# Changing a nanobody against a plant glutathione S-transferase

A tyrosine on one of the target's helices marks this site, and the starting binder meets it with a tyrosine of its own. The target is a glutathione S-transferase from asterids, and the binder is a 122-residue nanobody (VHH). All structures and effects on binding here are computed estimates, and none has been measured.

Target sequence: MGIWKSKGEELEIAKKDFIEILKKLEGAMGDKDYFGGDNFGYVDVIAIAMTSWFYAYEVFGDFKVEHECPKFGSWMKRCLKRESVSSVLPDPEKIYQCVIMLRKMHGIE

Starting binder: QVQLVESGGGLVQPGGSLRLSCAASGFTISKAVMGWYRQAPGKQRELVARFLDIYPPKYADSVKGRFTISGDNAKNTVYLQMNSLKPEDTAVYYCNAKLLDSYYYYYYDDYWGQGTQVTVSS

In silico complex, binder last:
């Protein structure tokens, strides 16, 4: 169950699982700047697209990706500074507003 | 108590630069939607730039490429670097913070600074 669908104890479990996944991704990236190595590659394109949801996760889970997973956060900042990336990704604040609406539709509140 | 203290406004020639600062207290800027708005005489207040922690900022079309919003979490301060200034950038610039209600997950009341005047004139 994902962070945006959960509350109470289920939310804390989903948050922990999410952070553990990010920590594993940090480990897989190691000291490289990108998942593709020294250069931005295909895996980075797929991975950075997922981060548009992260603001909503941070709000509902009351945490910061950059604090829990500093290397992943640094990678996010590197990727998002690229105009080719930032110009095509959805606005995280708009995704957050959509998540609020989805939670109301499912009665989560 | 929430406080926003703006600084850095002034008189500058066309083509010049200014850097506005908004020092925040009573909350952490990484947990807020921070913004710079401006209001010229006889016009409505408009968004200039929005800062959302590590996520991409947004800009009004009229300032893209010339203005850069940034944040320093350690200083709890948001900046607006304004380059290639034009006479139409003349306005009072306001810092804004939208804080989240931790129980209802809504942004509750906007908080505003007092404003700082930017004047671009020969």
């Amino acid at each position: 169950m994902g962070i945006w669908k959960s509350k109470g104890e289920e939310l804390e479990i989903a948050k922990k699982d999410f952070i553990e996944i990010l920590k594993k991704l940090e480990g897989a990236m190691g000291d490289k700047d990108y998942f593709g190595g020294d250069n931005f590659g295909y895996v980075d394109v797929i991975a950075i697209a997922m981060t548009s949801w992260f603001y909503a996760y941070e709000v509902f889970g009351d945490f910061k990706v950059e604090h829990e997973c500093p290397k992943f956060g640094s990678w996010m900042k590197r990727c998002l500074k690229r105009e080719s990336v930032s110009s095509v990704l959805p606005d995280p604040e708009k995704i957050y507003q959509c998540v609020i609406m989805l939670r109301k539709m499912h009665g989560i509140e | 108590q929430v406080q926003l203290v703006e600084s850095g406004g002034g008189l500058v020639q066309p083509g010049g630069s200014l850097r506005l600062s908004c020092a925040a207290s009573g909350f952490t800027i990484s947990k807020a939607v921070m913004g710079w708005y401006r209001q010229a005489p006889g016009k409505q207040r408009e968004l200039v730039a929005r800062f959302l922690d590590i996520y991409p900022p947004k800009y009004a079309d009229s300032v893209k490429g010339r203005f850069t919003i940034s944040g320093d979490n350690a200083k709890n301060t948001v900046y607006l670097q304004m380059n290639s200034l034009k006479p139409e950038d003349t306005a009072v610039y306001y810092c804004n913070a939208k804080l989240l209600d931790s129980y209802y997950y809504y942004y509750y009341d906007d908080y505003w600074g007092q404003g700082t005047q930017v004047t671009v004139s020969s």

Numbering runs sequentially along each chain, with no antibody scheme. Both chains have a Y55, so watch whose is whose.

At the start, the binder's CDR2 rests against the target's helices, with binder Y55 lying on target Y55 and its neighbors. Binder R50 and K58 face target D91 and E93. CDR1 approaches the target loop from D62 to K64, and CDR3 reaches target V59, F60, Y96 and K104. Each design makes one change to the running best, which begins as this sequence.

## Y106F

Predicted binding remains comparable after Y106F. This CDR3 ring lies against target K104 with or without its hydroxyl, so the hydroxyl seems dispensable in this pose. Nearby contacts shuffle, with binder L100 trading target V59 for F60, for example, but to no net benefit. Y106 stays.

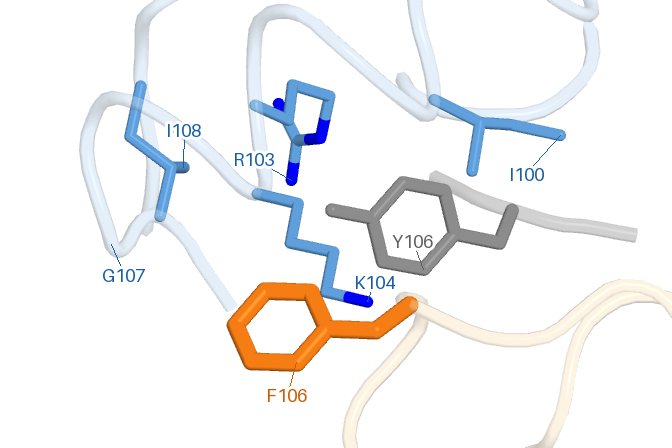
Y106F near target I100, R103, K104, G107 and I108, with the old side chain gray, the new one orange and target residues blue. In every panel, a dashed line is a polar contact in that particular model; the text goes by what most predictions agree on, which may be fewer bonds.

## Y107H

Relative to the running best, Y107H does not alter the modelled association. Neither tyrosine nor histidine makes a lasting target contact from this CDR3 position, so there is presumably little to gain or lose here. The change is not kept.

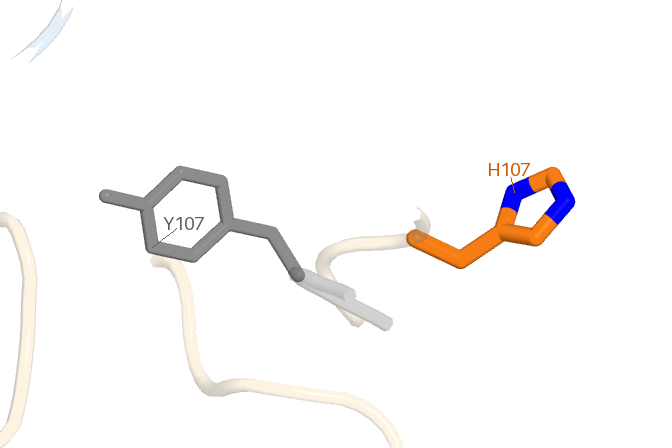
Y107H, with no target residue close enough to be drawn.

## D53V

The predicted effect of D53V is severely detrimental. In CDR2, D53 forms a salt bridge with target K64 while sitting close to the acidic E58 and E66. Valine removes that repulsion but also the bridge, and the binder no longer finds a reliable pose. The bridge, or the shape aspartate gives the loop, probably outweighs the like charges. D53 stays.

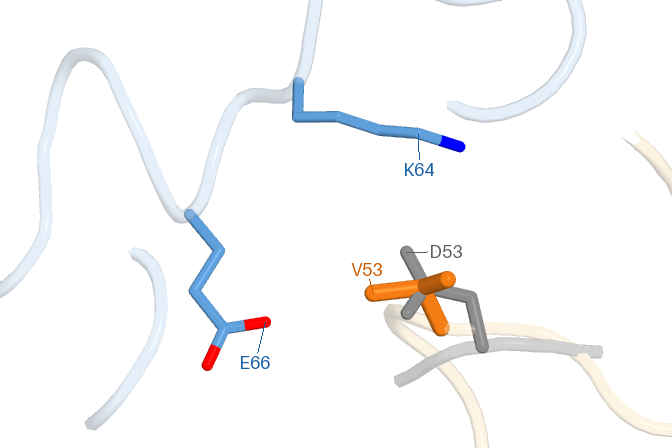
D53V with target K64 and E66.

## I54R

The I54R variant loses a great deal of predicted affinity. I54 in CDR2 rests on target M76 and K77, and with arginine the placement of the whole binder becomes uncertain. A long, positive side chain likely suits neither the greasy methionine nor the positive lysine. The change is dropped.

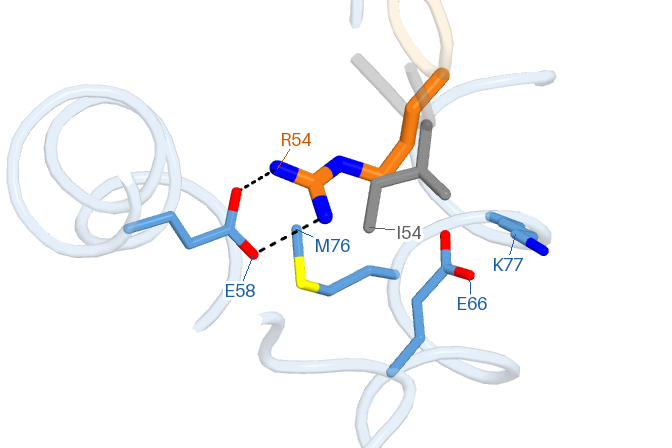
I54R with target E58, E66, M76 and K77.

## K58N

K58N likely makes a much poorer binder than the running best. K58 in CDR2 pairs with target D91, although target K94 is also near. Asparagine is shorter and neutral, so it cannot make that salt bridge, and no convincing pose emerges. This suggests that the charge pair helps position the binder, and K58 is retained.

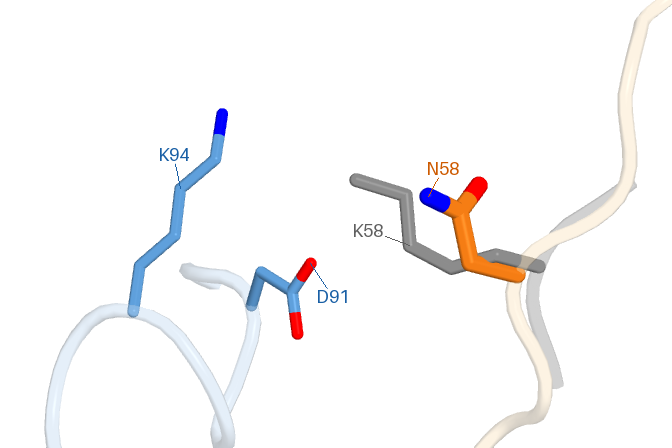
K58N with target D91 and K94.

## L52Y

The binder with L52Y should bind far less avidly than the running best. L52 in CDR2 nestles against target Y55, P92 and E93. Tyrosine leaves the complex without a settled arrangement, plausibly because a large, rigid ring cannot fit the space that leucine fills. L52 stays.

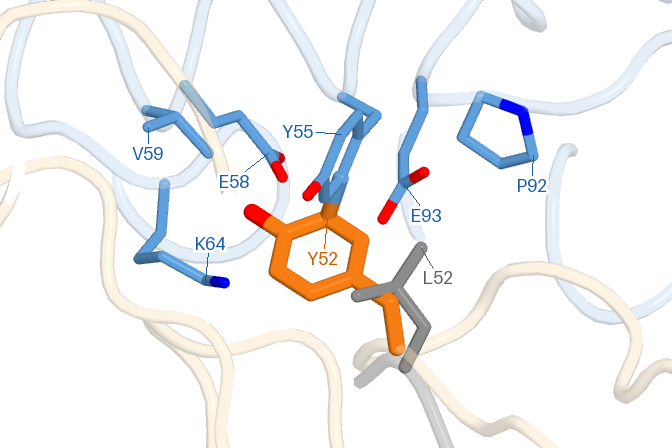
L52Y with target Y55, E58, V59, K64, P92 and E93.

## K31R

Predicted binding improves after K31R. The CDR1 lysine only grazes target D62, whereas arginine forms a salt bridge with it. The charge is unchanged, so the gain probably comes from the longer, broader side chain engaging this target loop more fully. K31R becomes the running best.

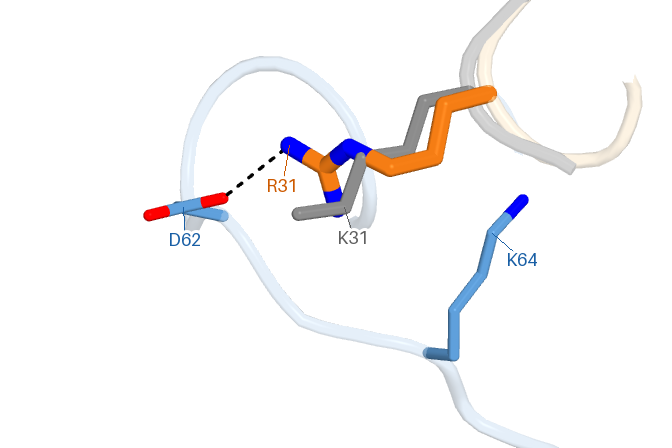
K31R with target D62 and K64.

## L100Y

Relative to the running best, L100Y leaves the predicted association about the same. Leucine in CDR3 touches target V59, while tyrosine leans on target Y96 and hydrogen bonds to E93 and Q97. Binder R31 also comes to rest on target K64. The new bonds may only repay the lost hydrophobic contact and the cost of taking polar groups out of water. L100 stays.

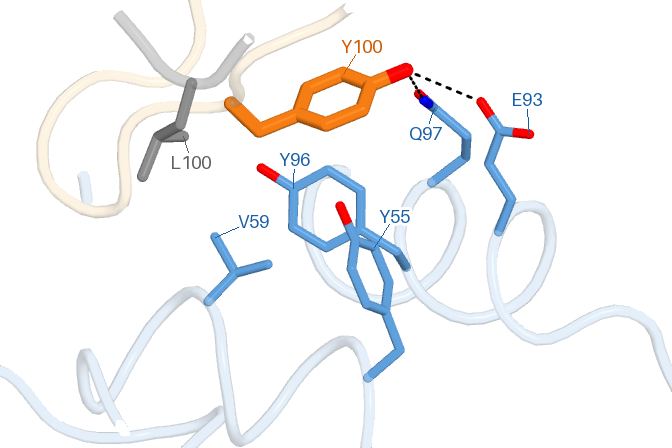
L100Y with target Y55, V59, E93, Y96 and Q97.

## R31Y

The computed effect of R31Y is favorable. The salt bridge to target D62 goes, and the tyrosine lies against target K64 instead. So position 31 does not seem to need a charge. A ring can cover the hydrocarbon part of a lysine and avoids putting one positive group beside another, which may explain the gain. Y31 is carried forward.

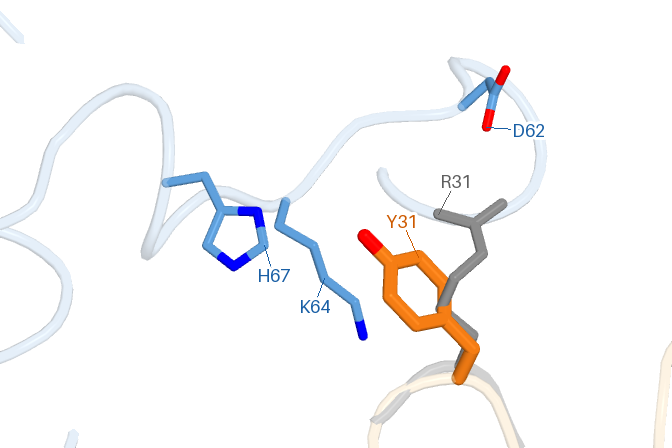
R31Y with target D62, K64 and H67.

## Y55Q

The Y55Q variant suffers a large loss of predicted affinity. Binder Y55 in CDR2 sits among target F54, Y55, E58, M76 and P92, hydrogen bonding to E58 and to the backbone of target Y55. With glutamine there is no dependable pose. An amide can make hydrogen bonds but lacks the broad ring surface, so the tyrosine looks like an anchor. It stays.

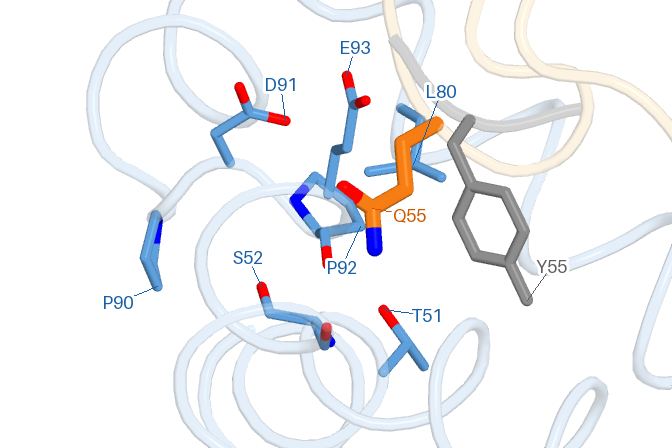
Y55Q laid onto the earlier pose, with target T51, S52, L80, P90, D91, P92 and E93.

## Y31W

Y31W is likely on par with the running best. Tryptophan keeps the contact with target K64 and spreads onto D62 and F63. The wider footprint brings no predicted gain, so a tyrosine-sized ring may already collect most of what this loop offers. Y31 remains.

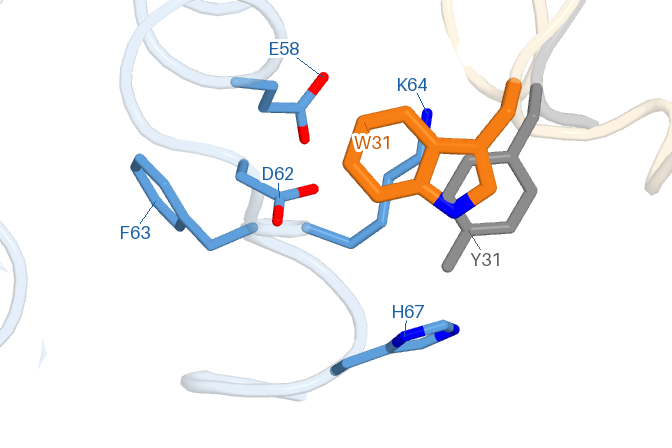
Y31W with target E58, D62, F63, K64 and H67.

## Y108L

The binder with Y108L should bind more avidly than the running best. Y108 in CDR3 touches target Y96 and hydrogen bonds to target Y55. Leucine gives up that bond, keeps Y96 and adds target I100, a good match for an aliphatic side chain.

Other contacts adjust too. Binder Y31 now touches target V59 and hydrogen bonds to D62 and, through its backbone, to target Y55. Binder D53 is no longer close to target E66. Meanwhile, binder R50 stops packing against target E93, and binder Y55 loses its bond to the target backbone. The gain may reflect this reseating as much as the leucine's own contacts. Y108L joins the running best.

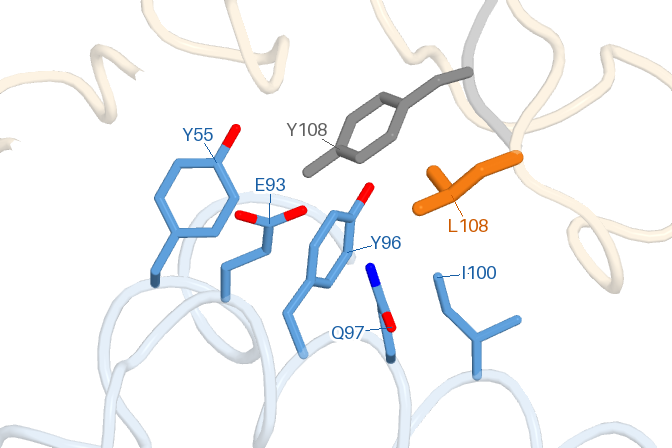
Y108L with target Y55, E93, Y96, Q97 and I100.

## Y107V

Predicted binding deteriorates after Y107V. Y107 was free of the target when histidine was tried, but in the current running best it lies along target K104 and hydrogen bonds to it. Valine makes no lasting contact. Binder Y104 also lets go of target E109, and binder Y106 of target G107. The tyrosine now appears to steady this stretch of CDR3, so an earlier neutral result need not hold in a new background. Y107 stays.

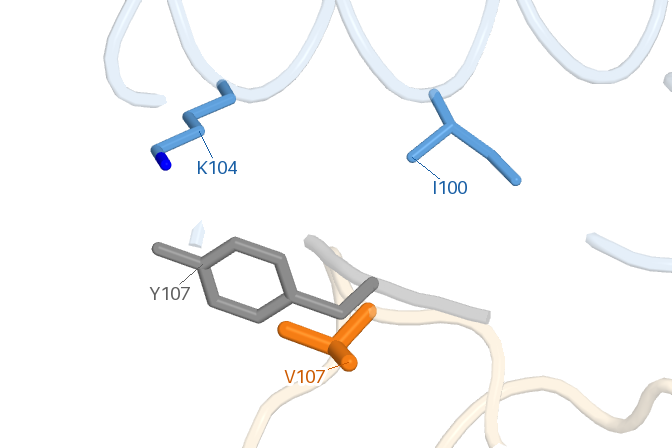
Y107V with target I100 and K104.

## R50T

Relative to the running best, R50T greatly weakens the modelled association. R50 in CDR2 forms salt bridges with target D91 and E93, while the short, neutral threonine holds on to neither. Packing also loosens between binder Y31 and target D62, and between binder Y55 and target E58. The acidic patch seems to need a long, positive partner, so R50 is kept.

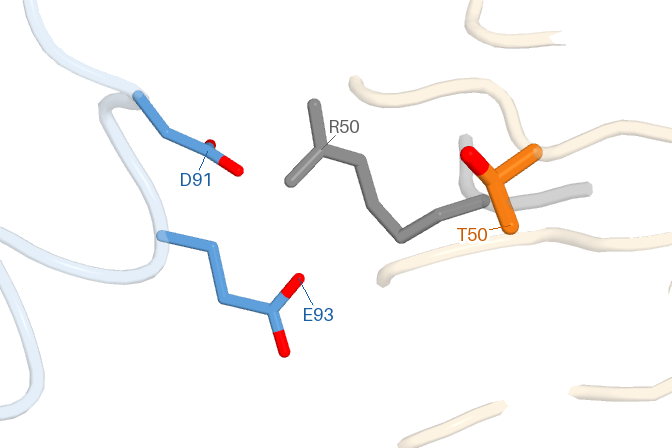
R50T with target D91 and E93.

## I54V

The predicted effect of I54V is neutral. Valine, one carbon smaller, keeps the contact with target K77 but loses M76. Together with I54R, this suggests that a compact, nonpolar side chain matters more here than touching the methionine. I54 remains.

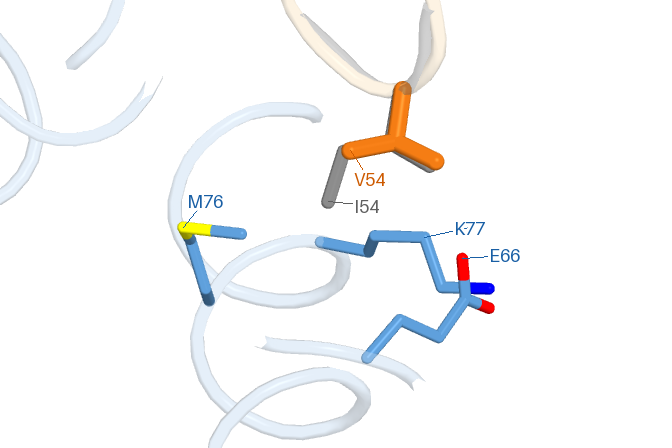
I54V with target E66, M76 and K77.

## L52V

The L52V variant loses much of its predicted affinity. Valine still touches target Y55 and E93 but no longer reaches P92. Binder R50 loses its bridge to target D91, and binder Y55 loses target F54 and its hydrogen bond to E58. New contacts from binder S30, R50 and D53 do not compensate. Since both tyrosine and valine fare badly, leucine's size and shape probably help seat its neighbors. L52 stays.

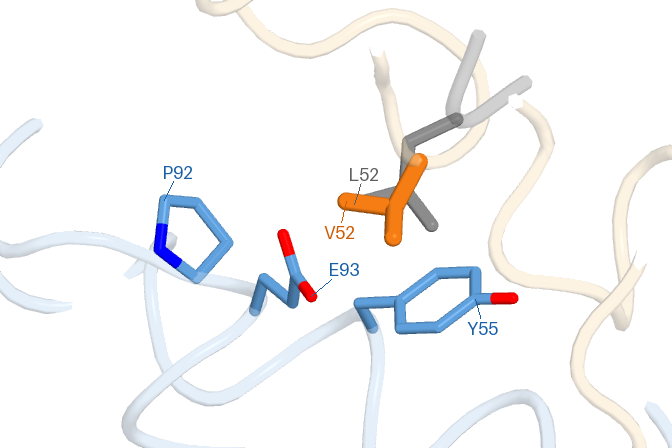
L52V with target Y55, P92 and E93.

## K58Y

K58Y likely gives a far poorer binder than the running best. Lysine lies against target D91 and forms a salt bridge with it, whereas tyrosine touches target E93 in a shifted pose. Binder Y31 loses its contact with target V59 and its hydrogen bonds to target Y55 and D62. As with asparagine, removing the charge pair seems to unseat the binder. K58 is kept.

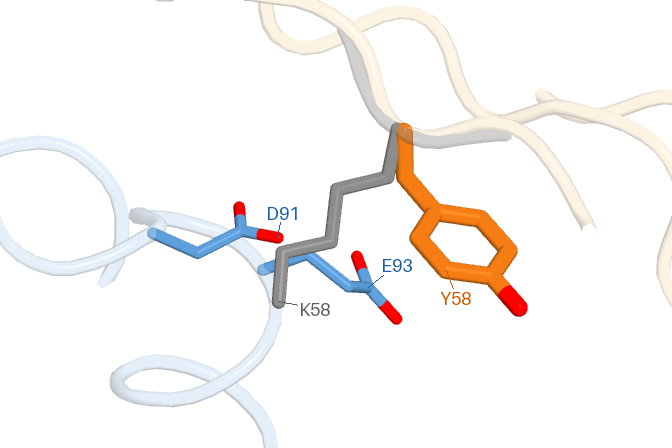
K58Y, with the old binder laid onto the new pose, beside target D91 and E93.

## What this target wants

The best design overall carries K31Y, reached by way of arginine, and Y108L. It is predicted to bind far better than the start, and its interface is modelled with confidence.

Final binder: QVQLVESGGGLVQPGGSLRLSCAASGFTISYAVMGWYRQAPGKQRELVARFLDIYPPKYADSVKGRFTISGDNAKNTVYLQMNSLKPEDTAVYYCNAKLLDSYYYYYLDDYWGQGTQVTVSS

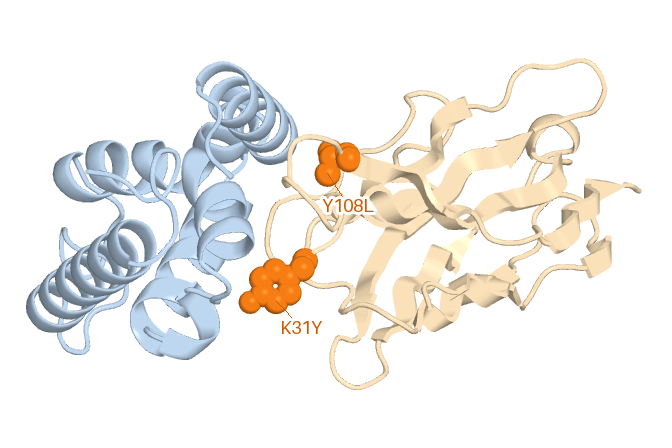
The final complex, with the target pale blue, the binder pale orange and the side chains that differ from the start as orange spheres.

The predictions favor keeping the CDR2 core. That means tyrosine at binder position 55 against the target's helices, leucine at 52 against target Y55 and P92, and isoleucine or valine at 54. They also favor matched charges, with binder R50 and K58 at the target's acidic D91/E93 patch and binder D53 at target K64.

The predicted gains lie around that core. Binder position 31 does best with an aromatic ring on the target's D62 to K64 loop, and 108 with leucine against target Y96 and I100. In that setting, tyrosine at 107 is favored for reaching target K104. Positions 100 and 106 tolerate the swaps tried in earlier backgrounds.

The predictions argue against removing the CDR2 salt bridges, resizing L52, putting arginine at 54 or giving up the ring at 55. Extra hydrogen bonds or a wider footprint alone, as with L100Y and Y31W, are no reason to expect tighter binding.